# Editing an antibody Fv against the KilA-N domain of phage P1

The starting design was a 238-residue antibody Fv that sat across several loops and adjoining helices of its target, the KilA-N domain of protein kilA from Escherichia phage P1. All structures and binding outcomes here were computed, with no experimental measurements behind them.

Target sequence: STTLPVICGVEITTDRAGRYNLNALHRASGLGAHKAPAQWLRTLSAKQLIEELEKETMQNCIVSFEGRGGGTFAHELLAVEYAGWISPAFRLKVNQTFIDY

Starting design: VH: EVQLLESGGGLVQPGGSLRLSCAASGFSLRDYLLSWVRQAPGKGLEWVSSILIIRDATYYADSVKGRFTISRDNSKNTLYLQMNSLRAEDTAVYYCARGDIPRGLVKAPDPVWGQGTTVTVSS VL: QAVLTQPASLSASPGASASLTCTLRSGLSVGGYIIYWYQQKPGSPPQYLLRYKSDSVKQQGSGVPSRFSGSKDASANAGILLISGLQSEDEADYYCMIDGPYSEVFGGGTKLTVL

Predicted complex (target, then binder):
Amino acid sequence: STTLPVICGVEITTDRAGRYNLNALHRASGLGAHKAPAQWLRTLSAKQLIEELEKETMQNCIVSFEGRGGGTFAHELLAVEYAGWISPAFRLKVNQTFIDY
Amino acid sequence: EVQLLESGGGLVQPGGSLRLSCAASGFSLRDYLLSWVRQAPGKGLEWVSSILIIRDATYYADSVKGRFTISRDNSKNTLYLQMNSLRAEDTAVYYCARGDIPRGLVKAPDPVWGQGTTVTVSS
Amino acid sequence: QAVLTQPASLSASPGASASLTCTLRSGLSVGGYIIYWYQQKPGSPPQYLLRYKSDSVKQQGSGVPSRFSGSKDASANAGILLISGLQSEDEADYYCMIDGPYSEVFGGGTKLTVL
């Protein structure tokens, strides 16, 4: 499939390497700044998961940049974990959408 | 025996067109991030374009947007670069390169580069 | 303002060590990036050497001698390619690269001369 997933009316875009836009996931969640990607990335569990994923894959799993079109882009496994950190309800919505794709 | 082999380079006049091919063997293109990178005579490496085949997502350097199109034919395991409205500044050796596999817990393989094909844009 | 800056040239004696730097511009932190390194000899395509983000996230290319290694200097915001025990065959151009979201970014390259 060449289409991008849409969650709660928000298209979840990817970057050149297929990493998912966590800012789009955040927008789809409808939650405030306390659930923004930067807040998740500060947690110990996110840092440990990113390190482990990078050890396993040997590739950049999180890339952030500023400006227009900017944001935080994450490997698919990290995107699923970020959704789970946002809330259990949002985790289920995101997982159902990825299963349907 | 992973290999990439570029072809289709040649001499072309400014404003002309050329299509480069990159035949892959030993692996399937569809799983990878593939790129074209060029090197003008005596100069460094310049990224030109990438495609993530499984998502059909394409990206281009500002210097080639609107003139170059990256594409593929999965049945021939071949990557293409259609170059239109060529300029003298496009003169370079063009390499295709295989990058990472951006999904699952798959360990990224070593990057692989082809031998290159030379494009000369001159009157 | 270049994203990655490498010195244009560097000379070192056989048997010595060379440190080749790849400096990220202000606004980017070297700690967040895997730095890829490539060697290119005249008339040949670039050859992958290694990638390095940290001591736990690094990978040597197949067949690349262990005298090539990666590191970082956080205070200089730079990736480093160290070549120890220099041999005449190490004379080449060396490029660093980072994987950005919308482009691959190469440094300008360093010509290493082994005298």

Numbering is sequential along each chain and follows no antibody scheme. Binder residues are marked heavy or light; unmarked residues belong to the target.

Both chains converged on target R16, which formed salt bridges with light D99 and light E104 and a backbone hydrogen bond with light P101. Heavy CDR3 ran past A17, T57 to Q59, and H75 to L77, while light CDR2 lay against E54 and K55. Each round edited the best design so far, called the parent.

## Round 1: heavy L33E, heavy G104R, light I34L

These edits yielded a binder predicted to grip the target less firmly than the parent. Heavy E33 exchanged nonpolar contact with R16 and A17 for a salt bridge to R16, heavy R104 added one to E76, and light L34 no longer rested against N60. The new charge pairs may not have repaid the cost of shedding water.

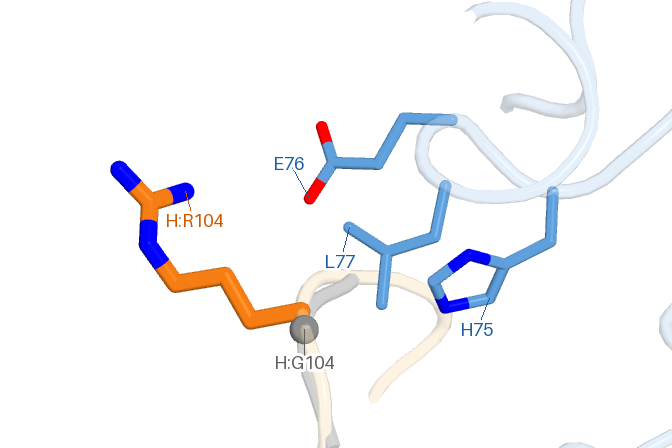
Heavy G104R beside target H75, E76 and L77, with the old residue gray, the new one orange and target residues blue. These views use one predicted model apiece and draw its polar contacts as dashes; a bond that most other predictions lack is treated as absent in the text.

## Round 2: heavy L52I, heavy G104R, heavy P109E

This variant was predicted to be probably affinity-lowering and was set aside. Heavy I52 reached G18 as well as A17, while heavy position 109 still made no stable contact. Heavy R104 kept its backbone bonds to H75 and E76 but formed no salt bridge, apparently adding bulk for little return.

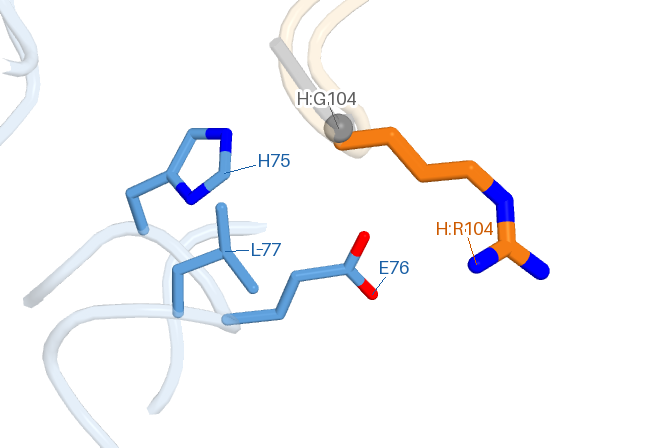
Heavy G104R near target H75, E76 and L77.

## Round 3: heavy G104F, light I34S, light P101Q

The combination was a large loss for predicted binding. No reliable bound structure emerged, so new contacts could not explain it. In the parent, heavy G104 had bonded to H75 and E76, light I34 to N60, and light P101 to R16, so separate footholds may have been disturbed together.

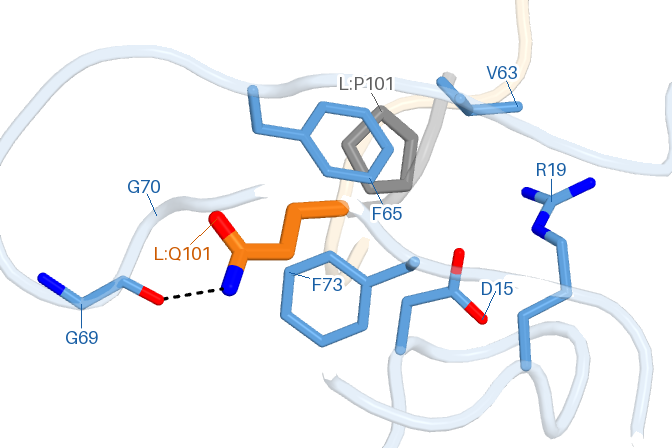
Light P101Q with target D15, V63, F65 and F73.

## Round 4: heavy L33I, heavy Y59Q, light V57Q

The resulting binder held the target less firmly than the parent in the prediction. Heavy I33 only grazed R16 and A17. Heavy Q59 bonded to R16 but lost the tyrosine's contacts with T14 and D15, and light Q57 left K55 for M58 and the Q59 backbone. The binder also shifted on the target, further obscuring each edit's share.

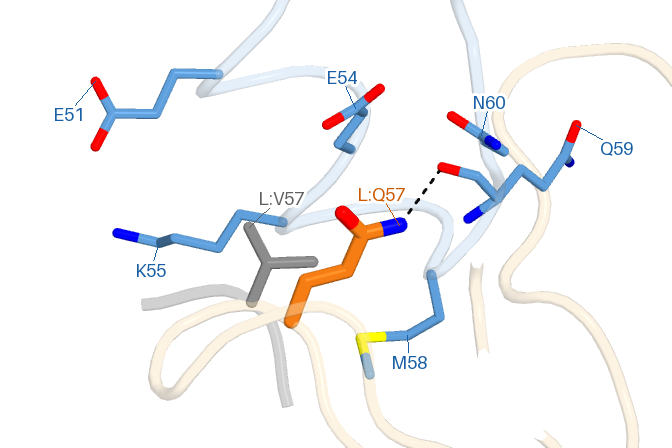
Light V57Q among target E54, K55, M58 and Q59.

## Round 5: heavy L33E, heavy D100H, heavy P102I

This variant was computed to be roughly affinity-preserving, and the parent stayed. Heavy E33 again paired with R16, heavy H100 drew away from Q59, and heavy I102 traded contact with A17 for a backbone bond to Q59. Gains and losses plausibly cancelled.

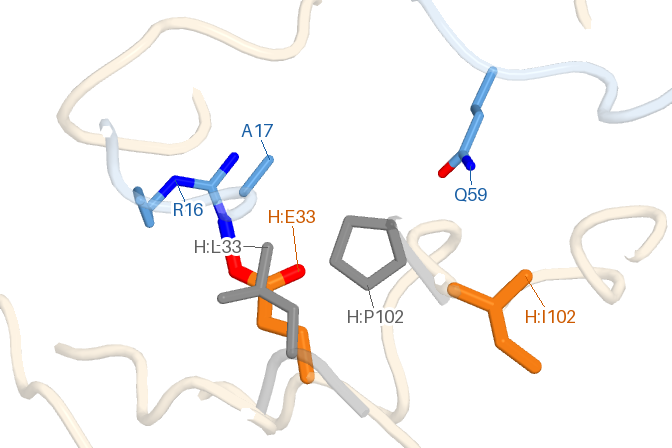
Heavy L33E and heavy P102I with target R16, A17 and Q59.

## Round 6: heavy L52W, heavy I101Y, light K53Y

Together these edits amounted to a loss for modelled binding. Heavy W52 lay against G18 instead of A17, and heavy Y101 simply preserved the backbone bond to Q59. Light Y53 replaced a salt bridge to E54 with a hydrogen bond, perhaps a poorer match for that acidic side chain.

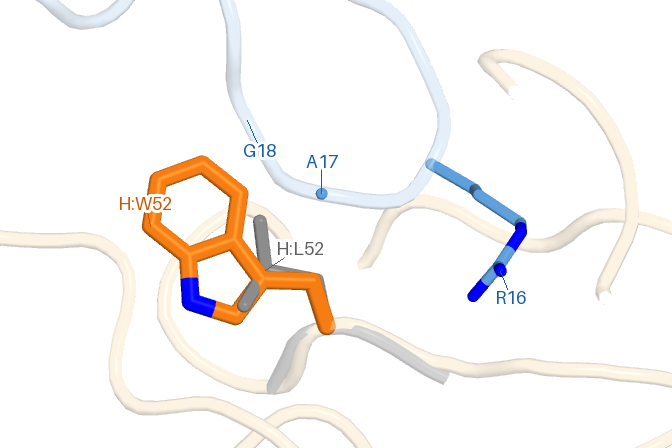
Heavy L52W beside target R16, A17 and G18.

## Round 7: heavy Y59F, light G100E, light P101Y

These edits gave a binder expected to grip about as firmly as the parent, which was retained. Lacking a hydroxyl, heavy F59 lost its hydrogen bonds but still covered D15 and R16. Light E100 lost the glycine's backbone bond to R16, whereas light Y101 kept the proline's and still met D15 and F65. The surviving ring contacts may have sufficed.

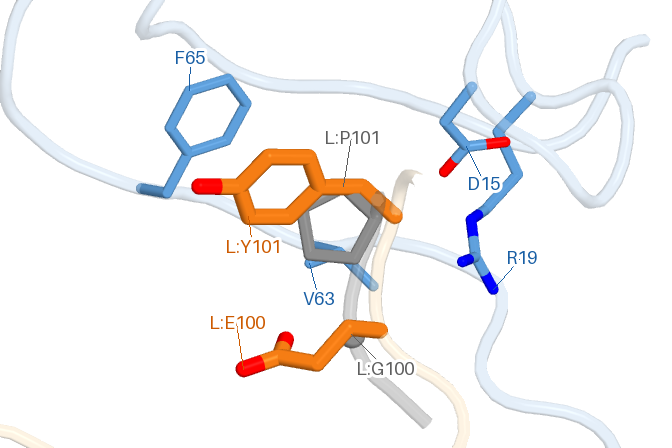
Light P101Y and light G100E with target D15, R19, V63 and F65.

## Round 8: heavy S28T, heavy L33V, heavy R55L

This variant was predicted to be affinity-enhancing and became the parent. Heavy T28 stayed off the target, heavy V33 loosened its contact with R16 and A17, and heavy L55 gave up the bond to Y20, merely brushing T2 and G18. These local changes did not explain the gain. It may have arisen in heavy CDR3, where heavy R103 newly met E76 and heavy A108 met Q59.

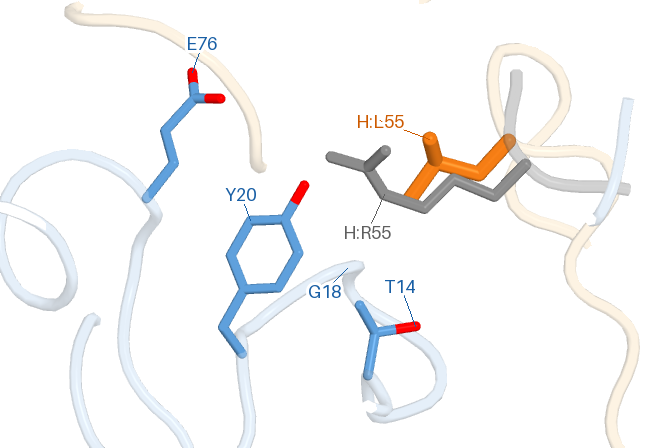
Heavy R55L with target T14, G18, Y20 and E76.

## Round 9: heavy G99Q, heavy P102V, light G32D

The set made little difference to predicted binding and was not kept. Heavy Q99 and light D32 contributed little or no contact. Heavy V102, with a backbone NH that proline lacks, bonded to A17 instead of H75 and nestled among A17, R19, Q59 and H75. Heavy Y59 lost contacts with T14 and D15, possibly offsetting this.

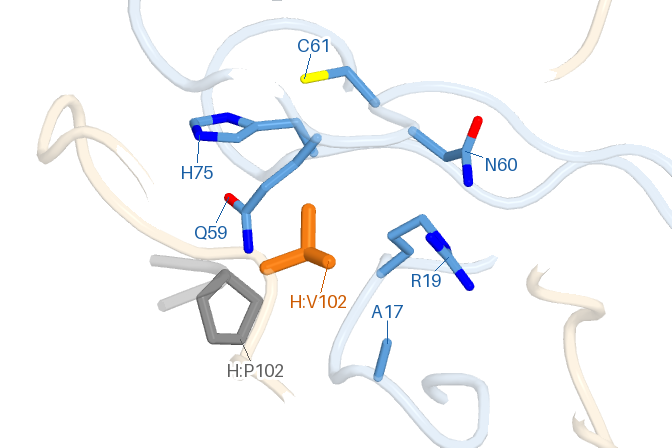
Heavy P102V among target A17, R19, Q59 and H75.

## Round 10: heavy P102V, light D99E, light G100L

These edits yielded a binder predicted to grip more firmly, and all were carried forward. Heavy V102 settled as in round 9 and also reached C61. Light E99 kept the salt bridge to R16 but not R19, and light L100 lost the backbone bond to R16. Elsewhere, heavy L55 met T2 and L4. Since the valine had also appeared in a neutral set, the gain seemed to depend on the accompanying edits.

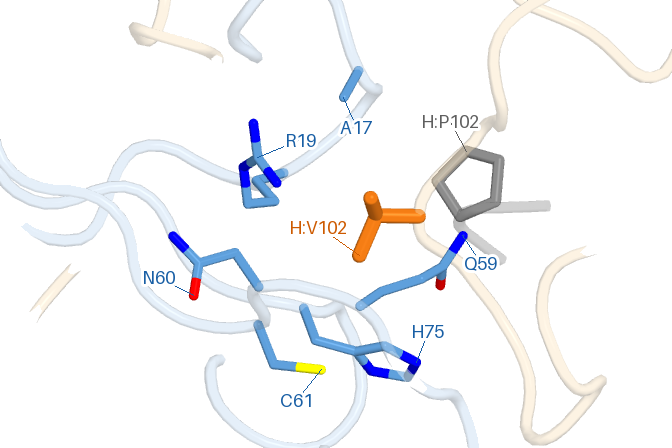
Heavy P102V with target A17, R19, Q59, C61 and H75.

## Round 11: light G32E, light R51T, light V57Y

This variant was modelled as slightly affinity-lowering. Light E32 lost the glycine's backbone bond to N60, and light T51 lost the arginine's bond to the M58 backbone. Light Y57 bonded to the backbones of M58 and Q59, which may have partly compensated.

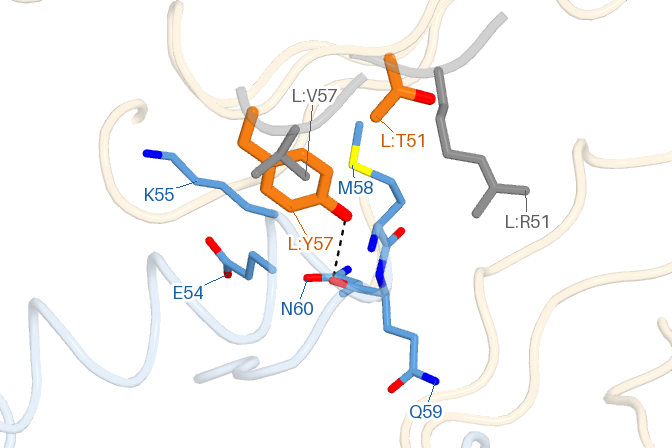
Light V57Y and light R51T beside target E54, K55, M58 and Q59.

## Round 12: heavy V106H, light L28N, light R51I

The combination was a slight gain for predicted binding and became the parent. Heavy H106 hydrogen-bonded to Q59, whereas the valine had only skimmed T57, and light N28 made a new contact with F65. These additions, with a new bond from heavy D100 to Q59, may have outweighed the M58 bond that light I51 could not make.

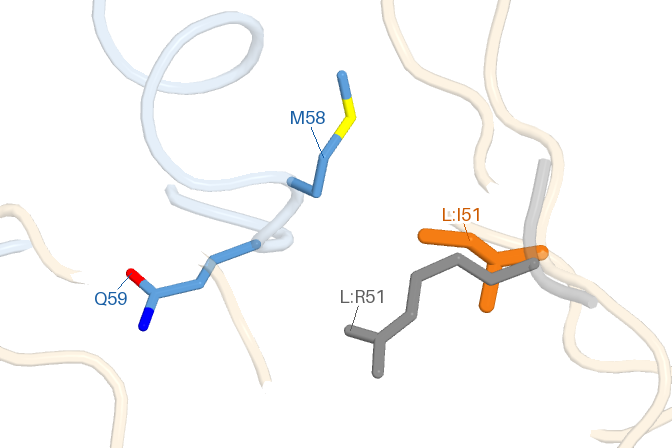
Light R51I near target M58 and Q59.

## Round 13: heavy S50W, heavy H106L, light P101N

The resulting binder was predicted to hold the target far less firmly than the parent. Heavy W50 leaned on R16 without the serine's hydrogen bond, and heavy L106 lost the bond to Q59. Light N101 kept F65 and bonded to the E66 backbone but released R16, V63 and F73. Weakening the hold on R16 and Q59 together plausibly accounted for the size of the loss.

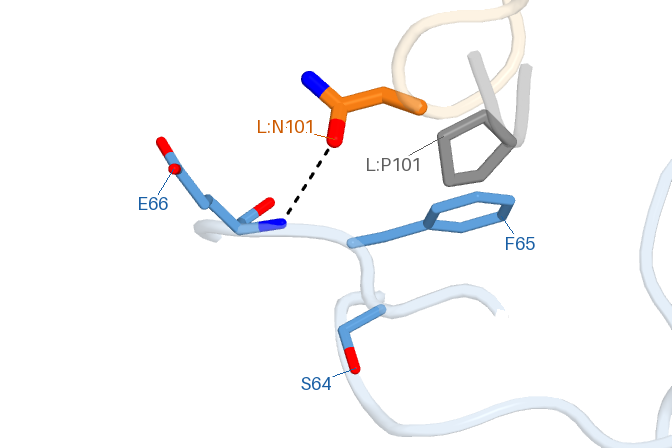
Light P101N near target S64, F65 and E66, with the parent superimposed on the new pose.

## Round 14: light G32M, light Y33N, light E99T

This variant was predicted to be roughly affinity-preserving, and the parent stayed. Light M32 remained peripheral, light N33 lost the bond to the S64 backbone, and light T99 gave up the salt bridges this parent made to R16 and R19. Heavy CDR3 rearranged its bonds to Q59, but the contacts did not explain why the losses were tolerated.

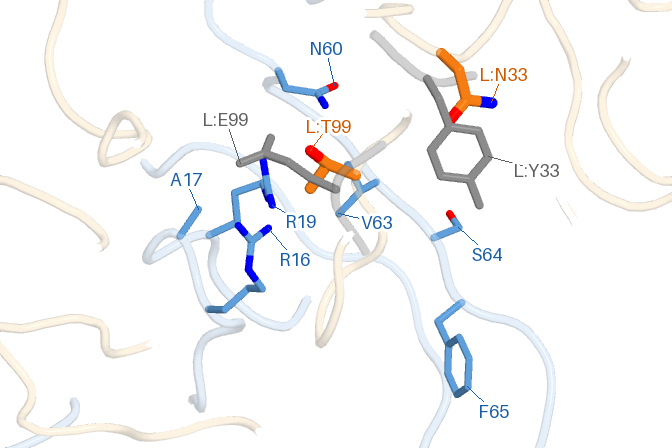
Light E99T and light Y33N with target R16, R19, N60 and S64.

## The final design and the target's preferences

The best design came from round 12 and was predicted to bind far better than the start. It carried S28T, L33V, R55L, P102V and V106H in the heavy chain, and L28N, R51I, D99E and G100L in the light chain.

Final design: VH: EVQLLESGGGLVQPGGSLRLSCAASGFTLRDYVLSWVRQAPGKGLEWVSSILIILDATYYADSVKGRFTISRDNSKNTLYLQMNSLRAEDTAVYYCARGDIVRGLHKAPDPVWGQGTTVTVSS VL: QAVLTQPASLSASPGASASLTCTLRSGNSVGGYIIYWYQQKPGSPPQYLLIYKSDSVKQQGSGVPSRFSGSKDASANAGILLISGLQSEDEADYYCMIELPYSEVFGGGTKLTVL

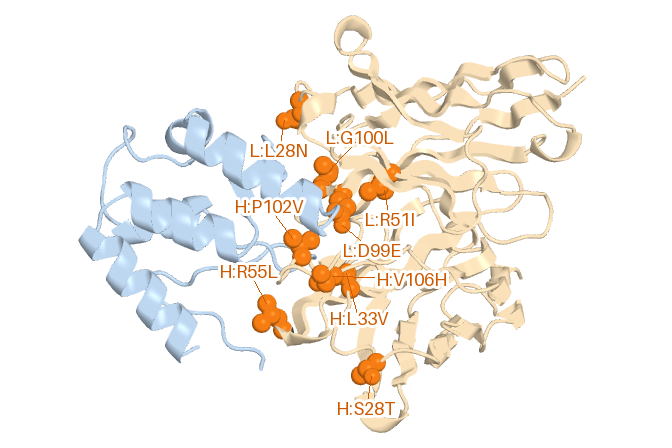
The final complex, with the target pale blue, the binder pale orange and side chains that differ from the start as orange spheres.

Because no edit was tested alone, the target's preferences remained inferences. The predictions favored enclosing R16 with a small hydrogen-bonding residue at heavy 50, aliphatic residues at heavy 33 and 52, an aromatic ring at heavy 59 and an acid at light 104. The acid at light 99 appeared dispensable. They also favored valine at heavy 102 between A17 and H75, a hydrogen-bonding partner for Q59 at heavy 106, leucine at heavy 55 near L4, and lysine at light 53 opposite E54. At light 101, proline bonded to the R16 backbone while covering V63, F65 and F73, and tyrosine was tolerated.

The predictions disfavored every set that replaced heavy G104 with a bulky residue or put an amide side chain at light 101, as well as those with tryptophan at heavy 50 or 52. Extra salt bridges brought no dependable benefit. Overall, they favored close nonpolar contact around preserved hydrogen bonds to R16, Q59, H75 and E76.